User: The target is a beta-ketoacyl synthase N-terminal domain-containing protein from Pseudomonadota.

Target sequence: MSHLTVSGRCIAAPPPADWREQLAQLLGAKPRRIGTWAELGLYGALRCMTDAGEKTLPSDAILLLTSRRGTYAATDSALAQMCDGLPMPLTFLQTQPSQLLALLAAQMDWTGHACFLAAALPQDLLRLASVQTGRGGVLLGCVDETEGGSSNWLRLRPDAPEKHDSAATFAAWMPVAHVAHLA

Starting minibinder: DDDDDDDKKKKKKKNFKIMLKQLKTFGETTVYILLSNKSHQKKFKKILKELEKYLGSDAKYVLDAFLKAAQ

The predicted pose of the binder on its target:
């Protein structure tokens, strides 16, 4: 079993009130027409990368992303437009989780393997990370825009100094109710 | 007057084709996340009922395949 250390994190559930302003600073510009879910995803991932001291990902790093409710607002709007008989392609693009994956790849100057896992739990991403053998490690994300919003990210690497207490970080990655269930 | 009605029919047919393409993409990419939310399920069922209205009996084959993929 490879030993992955937490080299960076963002646990934002909920994100701070000024998270959009922070995102604009991280990007150098206000994001345009990508939808709230993708904005939250960019925010959490870029904060996680900043915490890890990285601006780019190694080519053999793997990005794993999940979401409980997905692109909720964009999906709601796209469905409403379909119900009214006035579908709009730009709204539909915002419903696609692959939009966030493409935006992250561009921001991190990275063309490695990225995957959105529907219906995965945070612990499922940790299990998948534990079987990865690449030296670039993994970037894990859980993004939801409902219930106050959340954007939780972990950067895991086999050869990096441990920056964060792993037990506390994994407990925050898996909600308290889930930890109590495990006990 | 008749030209105006024809323009409405052409626009409605174009929007219907766009809707079908978007629904196909939903079935291919994110269908169970889409259908796991009650508000989205309600709107989705309304859309499927409209598809039956426009496609007739052929809509049943498309709707059955889409709904099975959503399970």
């Amino acid at each position: 079993m490879s030993h992955l250390t937490v080299s960076g994190r963002c646990i934002a559930a909920p994100p701070p009130a000024d998270w959009r302003e922070q995102l604009a600073q991280l990007l150098g510009a206000k994001p345009r027409r990508i939808g709230t879910w993708a904005e939250l995803g960019l925010y959490g991932a870029l904060r996680c990368m900043t915490d890890a001291g990285e601006k780019t990902l190694p080519s053999d790093a793997i990005l794993l992303l999940t979401s409980r409710r997905g692109t909720y607002a964009a999906t709601d709007s796209a469905l409403a437009q379909m119900c009214d008989g006035l579908p709009m392609p730009l709204t539909f693009l915002q419903t696609q989780p692959s939009q966030l994956l493409a935006l992250l790849a561009a921001q991190m100057d990275w063309t490695g393997h990225a995957c959105f896992l529907a219906a995965a739990l945070p612990q499922d991403l940790l299990r998948l990370a534990s079987v990865q053998t690449g030296r670039g490690g993994v970037l894990l994300g859980c993004v939801d825009e409902t219930e106050g919003g959340s954007s939780n990210w972990l950067r895991l690497r086999p050869d990096a100094p441990e920056k964060h207490d792993s037990a506390a970080t994994f407990a925050a990655w898996m909600p308290v109710a889930h930890v109590a269930h495990l006990a | 007057d008749d030209d105006d009605d024809d323009d409405k029919k052409k626009k409605k047919k174009k929007n219907f084709k766009i809707m079908l393409k978007q629904l196909k993409t939903f079935g291919e990419t994110t269908v169970y996340i889409l259908l796991s939310n009650k508000s989205h399920q309600k709107k989705f069922k309304k859309i499927l009922k409209e598809l039956e209205k426009y496609l007739g009996s052929d809509a049943k084959y498309v709707l059955d395949a889409f709904l099975k993929a959503a399970q």

Reply: All structures and outcomes here are computed predictions, untested by experiment.

User: What does Phe26→Tyr do in the binder's first helix? The starting design has no reliable placement on the target, so the old contacts are unknown.

Reply: The variant ranks worse. It has no reliable placement either, so contacts cannot explain the cost of the added hydroxyl.

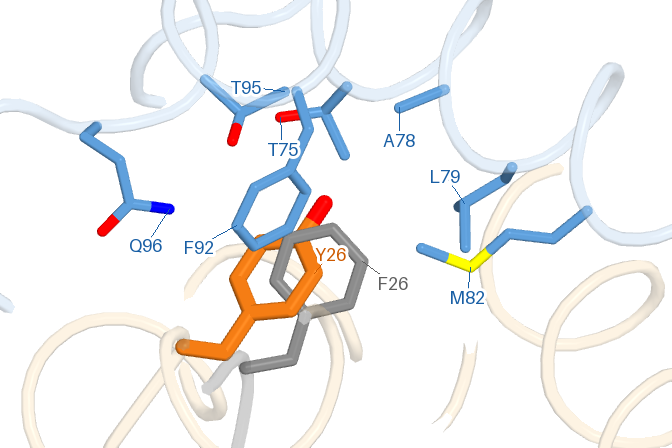
Phe26→Tyr near target Met82, Phe92 and Thr95, with the old side chain gray, the new one orange and target residues blue. Throughout, dashed lines are the polar contacts of just the one model drawn; some don't hold up in repeat predictions, and the text doesn't count them.

User: What about Asn15→Trp in the same helix, again without known contacts?

Reply: This is a poorer predicted binder than the start, which remains the incumbent. Its docking is still uncertain, leaving the cause unclear.

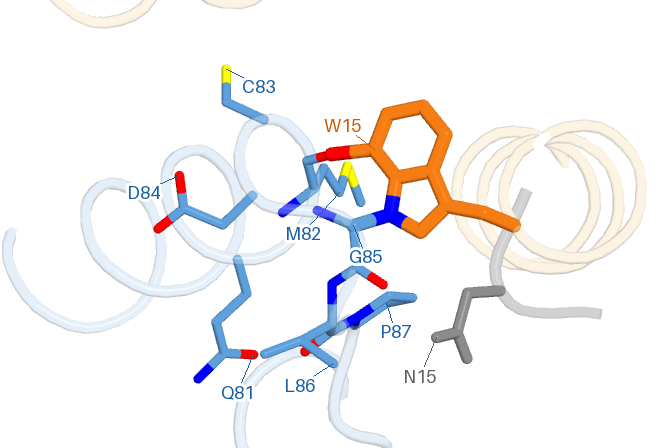
Asn15→Trp near target Gly85, Leu86 and Pro87.

User: And Asn37→Ile, in the binder's loop, where the asparagine's partners are also unknown?

Reply: It ranks far better and becomes the incumbent. The binder now has a defined position, with Ile37 against target Arg69 and Tyr72. A branched hydrocarbon probably suits the aromatic ring and the arginine's nonpolar stem better than a polar amide does.

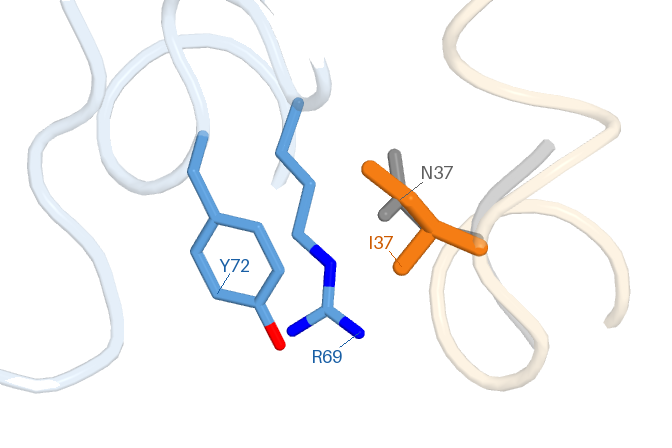
Asn37→Ile with target Arg69 and Tyr72.

User: In the first helix, Gln22 touches target Met82 and Phe92 and hydrogen-bonds to the Met88 backbone. How does Gln22→Ile fare?

Reply: It is predicted to bind worse. Isoleucine keeps both packing partners but loses the hydrogen bond, apparently gaining nothing in exchange.

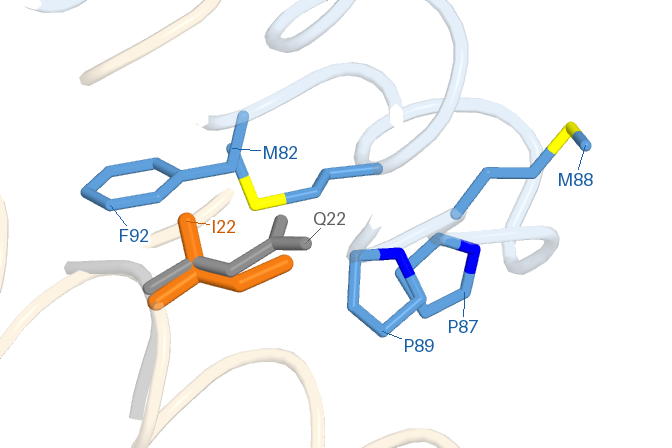
Gln22→Ile with target Met82, Met88 and Phe92.

User: Farther along that helix, Thr30 only grazes target Pro97. What follows from Thr30→Gln?

Reply: The variant is a better predicted binder and is carried forward. Gln30 rests on target Pro97 and hydrogen-bonds to Gln96 and the Thr95 backbone. Its extra length likely spans a gap that threonine leaves open.

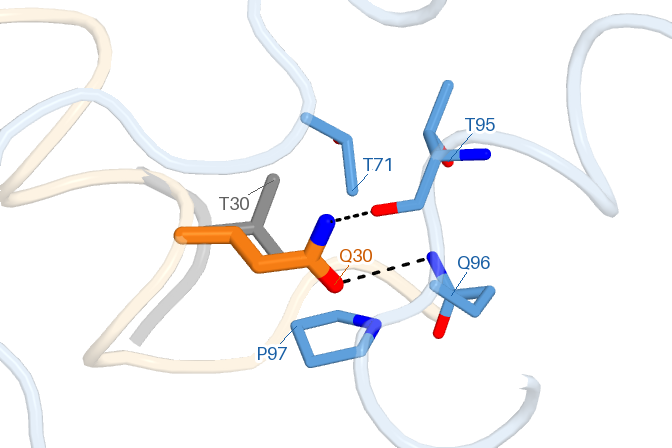
Thr30→Gln with target Thr95, Gln96 and Pro97.

User: Consider Asn15→Val + Gln22→Val + Gln30→Phe + His40→Lys. Asn15 meets target Gly85 and Pro87, Gln22 meets Met82 and Phe92, and Gln30 has the contacts just described. His40, in the binder's second helix, touches target Tyr72, Thr75, Asp76 and Leu79.

Reply: The combination ranks far worse and has no dependable docking. It removes side chains that hydrogen-bond to the target backbone at Gly85, Thr95 and Tyr72. That may matter, but no single replacement can be blamed.

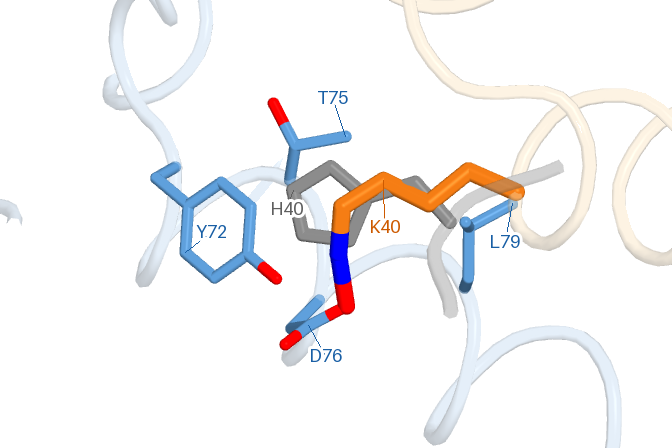
His40→Lys with target Tyr72, Thr75, Asp76 and Leu79.

User: What about Gln22→Tyr + Thr25→Ile + Tyr32→Lys + Lys46→Arg? On the target, Gln22 contacts Met82 and Phe92, Thr25 contacts Phe92, Tyr32 contacts Ala119, and Lys46 contacts Cys83.

Reply: This variant is predicted to bind better and becomes the incumbent. Tyr22 adds target Pro87 to its partners, Ile25 and Arg46 keep theirs, and Lys32 makes no lasting contact. Binder Met19 gains target Gly85 and Pro87, while binder Phe26 loses Met82. More nonpolar coverage around target Pro87 and Phe92 may explain the gain, though the replacements are not separated.

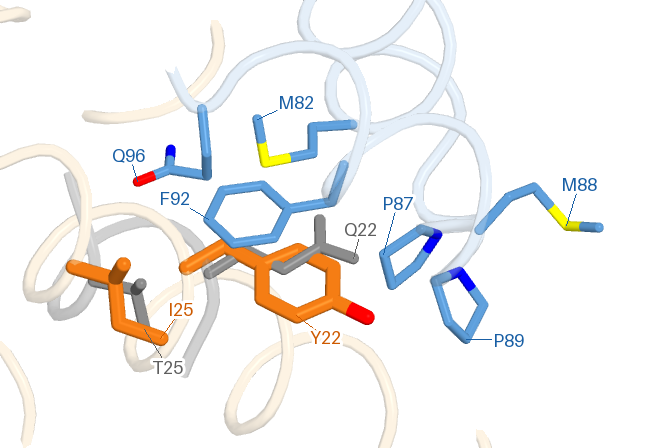
Gln22→Tyr + Thr25→Ile with target Met82, Pro87 and Phe92.

User: Ile47, in the second helix, sits against target Leu79, Met82 and Cys83. What does Ile47→Ala do?

Reply: It gives a far poorer predicted binder. Alanine reaches only Met82, and binder Lys43 loses target Ala80 and Cys83. Despite new contacts along the first helix, the small methyl group probably leaves this hydrophobic patch underfilled.

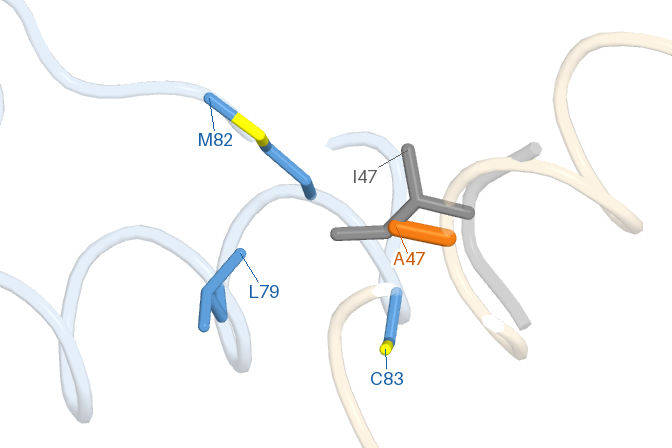
Ile47→Ala with target Leu79, Met82 and Cys83.

User: And Asn15→Ser + Phe26→Leu + Ser39→Ala? Asn15 hydrogen-bonds to the target's Gly85 backbone and touches Pro87, Phe26 lies on target Phe92 and Thr95, and Ser39 skims target Tyr72 and Asp76.

Reply: The variant ranks about the same, so the incumbent stays. Ser15 retains only the hydrogen bond, Leu26 retains only Phe92, and Ala39 has no consistent partner. The lost contacts may be minor, or the effects may offset one another.

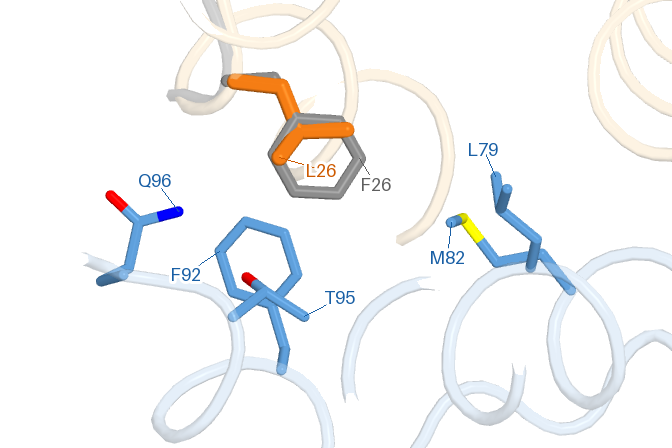
Phe26→Leu with target Met82, Phe92 and Thr95.

User: How does Phe26→Leu + Gln30→Phe + Lys43→Met compare? Phe26 touches target Phe92 and Thr95, and Gln30 still hydrogen-bonds to target Thr95 and Gln96. Lys43 forms a salt bridge with target Asp76 and lies along Leu79, Ala80 and Cys83.

Reply: It ranks better, and all three replacements are kept. Leu26 touches target Phe92, Phe30 covers target Thr95, Pro97 and Phe116, and Met43 preserves the lysine's packing without the salt bridge. Among other shifts, binder His40 moves its hydrogen bond from the target's Tyr72 backbone to Asp76.

Nonpolar packing plausibly outweighs the lost polar bonds. Phe30 also appears in an earlier variant that ranks far worse, so the credit belongs to the combination.

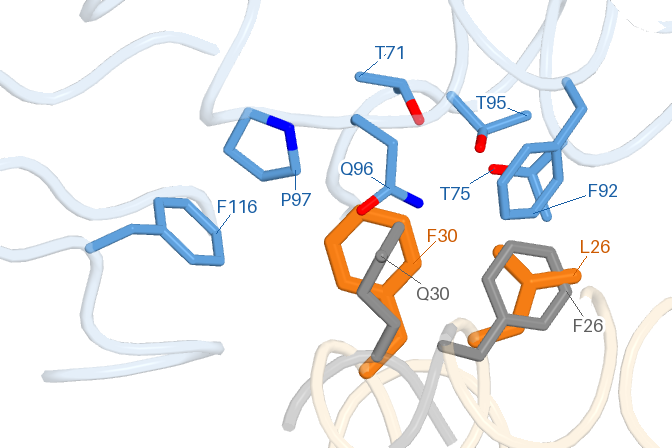
Gln30→Phe + Phe26→Leu with target Phe92, Thr95, Pro97 and Phe116.

User: Consider Asn15→Glu + Leu23→Phe + Ser39→Asn + Ile47→Glu. Asn15 touches target Pro87, Leu23 touches Met82, Ser39 brushes Tyr72, and Ile47 covers Leu79, Met82 and Cys83.

Reply: The variant is predicted to bind far worse, with no trustworthy placement. Putting charged Glu47 against a hydrophobic patch is a plausible cause, although the other replacements may contribute.

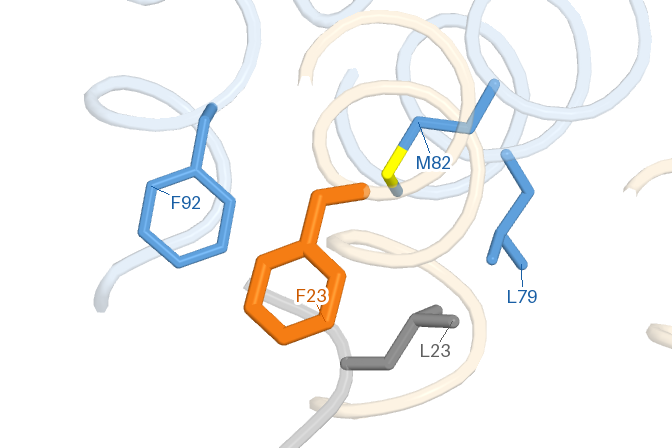
Leu23→Phe, overlaid on the earlier design's pose, with target Leu79, Met82 and Phe92.

User: Ile25 leans on target Phe92. What happens with Ile25→Gln?

Reply: It ranks far worse. Gln25 still reaches Phe92, but binder Met19, Leu23 and Thr29 lose target Gly85, Met82 and Pro97, respectively, while contacts with target Leu79 and Asp76 appear. The amide may suit the aromatic surface poorly and shift the first helix.

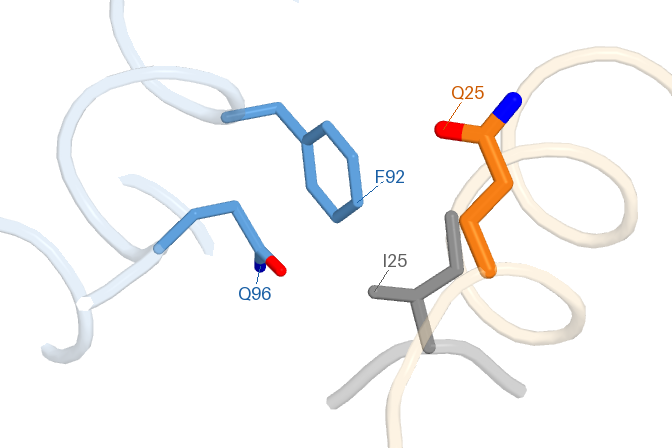
Ile25→Gln with target Phe92 and Gln96.

User: What about Leu26→Ser + Lys32→Ile + Leu34→Gln + Ile37→Phe? Leu26 meets target Phe92, and Ile37 meets Arg69 and Tyr72. Lys32 only grazes target Ala118 and Ala119, as Leu34 does Leu79.

Reply: This is a much poorer predicted binder, and its position on the target becomes uncertain. Lost nonpolar bulk at binder position 26 or crowding at 37 could be responsible, but the effects cannot be disentangled.

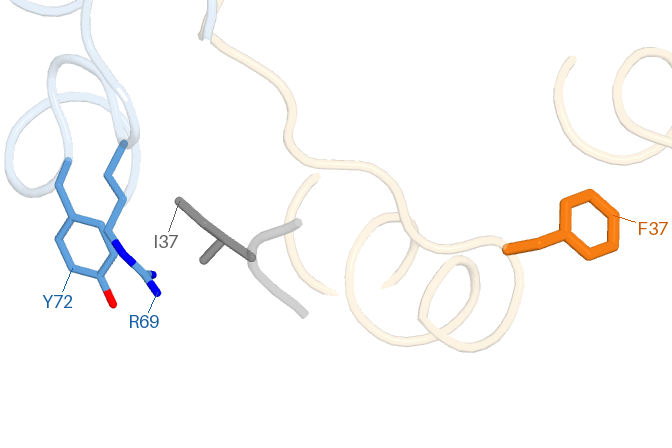
Ile37→Phe, overlaid on the earlier design's pose, with target Arg69 and Tyr72.

User: Met19, in the first helix, nestles against target Met82, Gly85 and Pro87. How does Met19→Gln fare?

Reply: It is predicted to bind much worse. Gln19 keeps Met82 and Pro87 but loses Gly85, and binder Asn15 leaves target Pro87. Since glutamine is close to methionine in size, polarity is the likely problem.

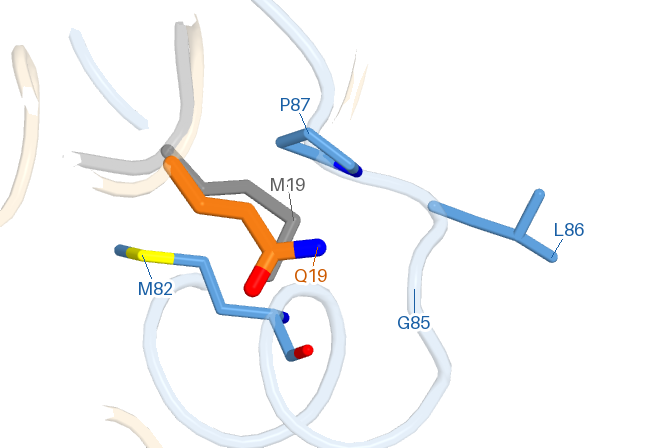
Met19→Gln with target Met82, Gly85 and Pro87.

User: And Ile33→Asp? This first-helix isoleucine contacts target Arg68, Arg69 and Ala118.

Reply: The variant ranks far worse and no longer docks convincingly. Nearby arginines might seem to invite an acid, but this spot probably rewards packing against their hydrocarbon stems, which short, charged aspartate does poorly.

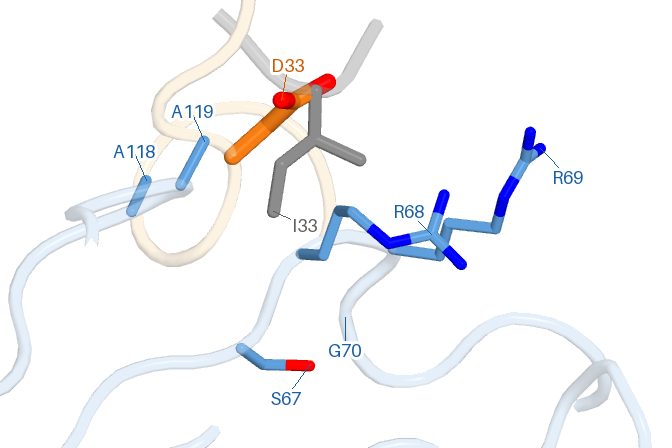
Ile33→Asp, overlaid on the earlier design's pose, with target Arg68, Arg69 and Ala118.

User: Binder Leu34 has only a glancing contact with target Leu79. What does Leu34→Ile do?

Reply: It makes a poorer predicted binder. Ile34 has no persistent target contact. So small a loss explains little, though isoleucine's branching near the backbone may suit the helix less well.

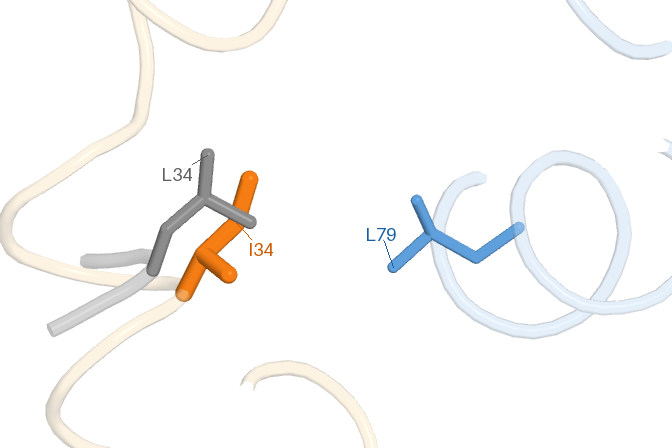
Leu34→Ile with target Leu79.

User: Which design is best overall, and what does this target want?

Reply: The incumbent, which ranks far better than the start, carries Gln22→Tyr + Thr25→Ile + Phe26→Leu + Thr30→Phe + Tyr32→Lys + Asn37→Ile + Lys43→Met + Lys46→Arg.

Its sequence is: DDDDDDDKKKKKKKNFKIMLKYLKILGETFVKILLSIKSHQKMFKRILKELEKYLGSDAKYVLDAFLKAAQ

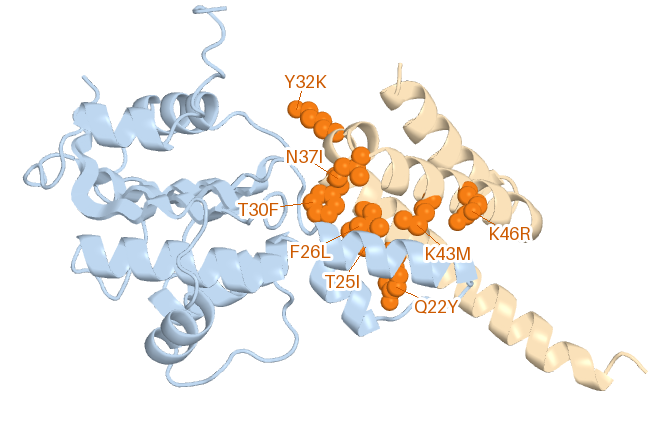
The whole final complex, with the target pale blue, the binder pale orange and side chains that differ from the start as orange spheres.

The predictions favor a largely nonpolar face across two helices and their connecting loop. Single replacements give the clearest support for hydrophobic side chains at five binder positions: Met19 against target Met82, Gly85 and Pro87; Ile25 against target Phe92; Ile33 against target Arg68, Arg69 and Ala118; Ile37 against target Arg69 and Tyr72; and Ile47 against target Leu79, Met82 and Cys83.

The binder's aromatic Tyr22 and Phe30 and aliphatic Leu26 and Met43 extend that face, though they are favored only within combinations. Its His40 supplies a hydrogen bond to target Asp76 but is never varied alone. The predictions argue against polar or charged side chains at binder positions 19, 25, 33 and 37, against shrinking Ile47, and against isoleucine at 22 or 34.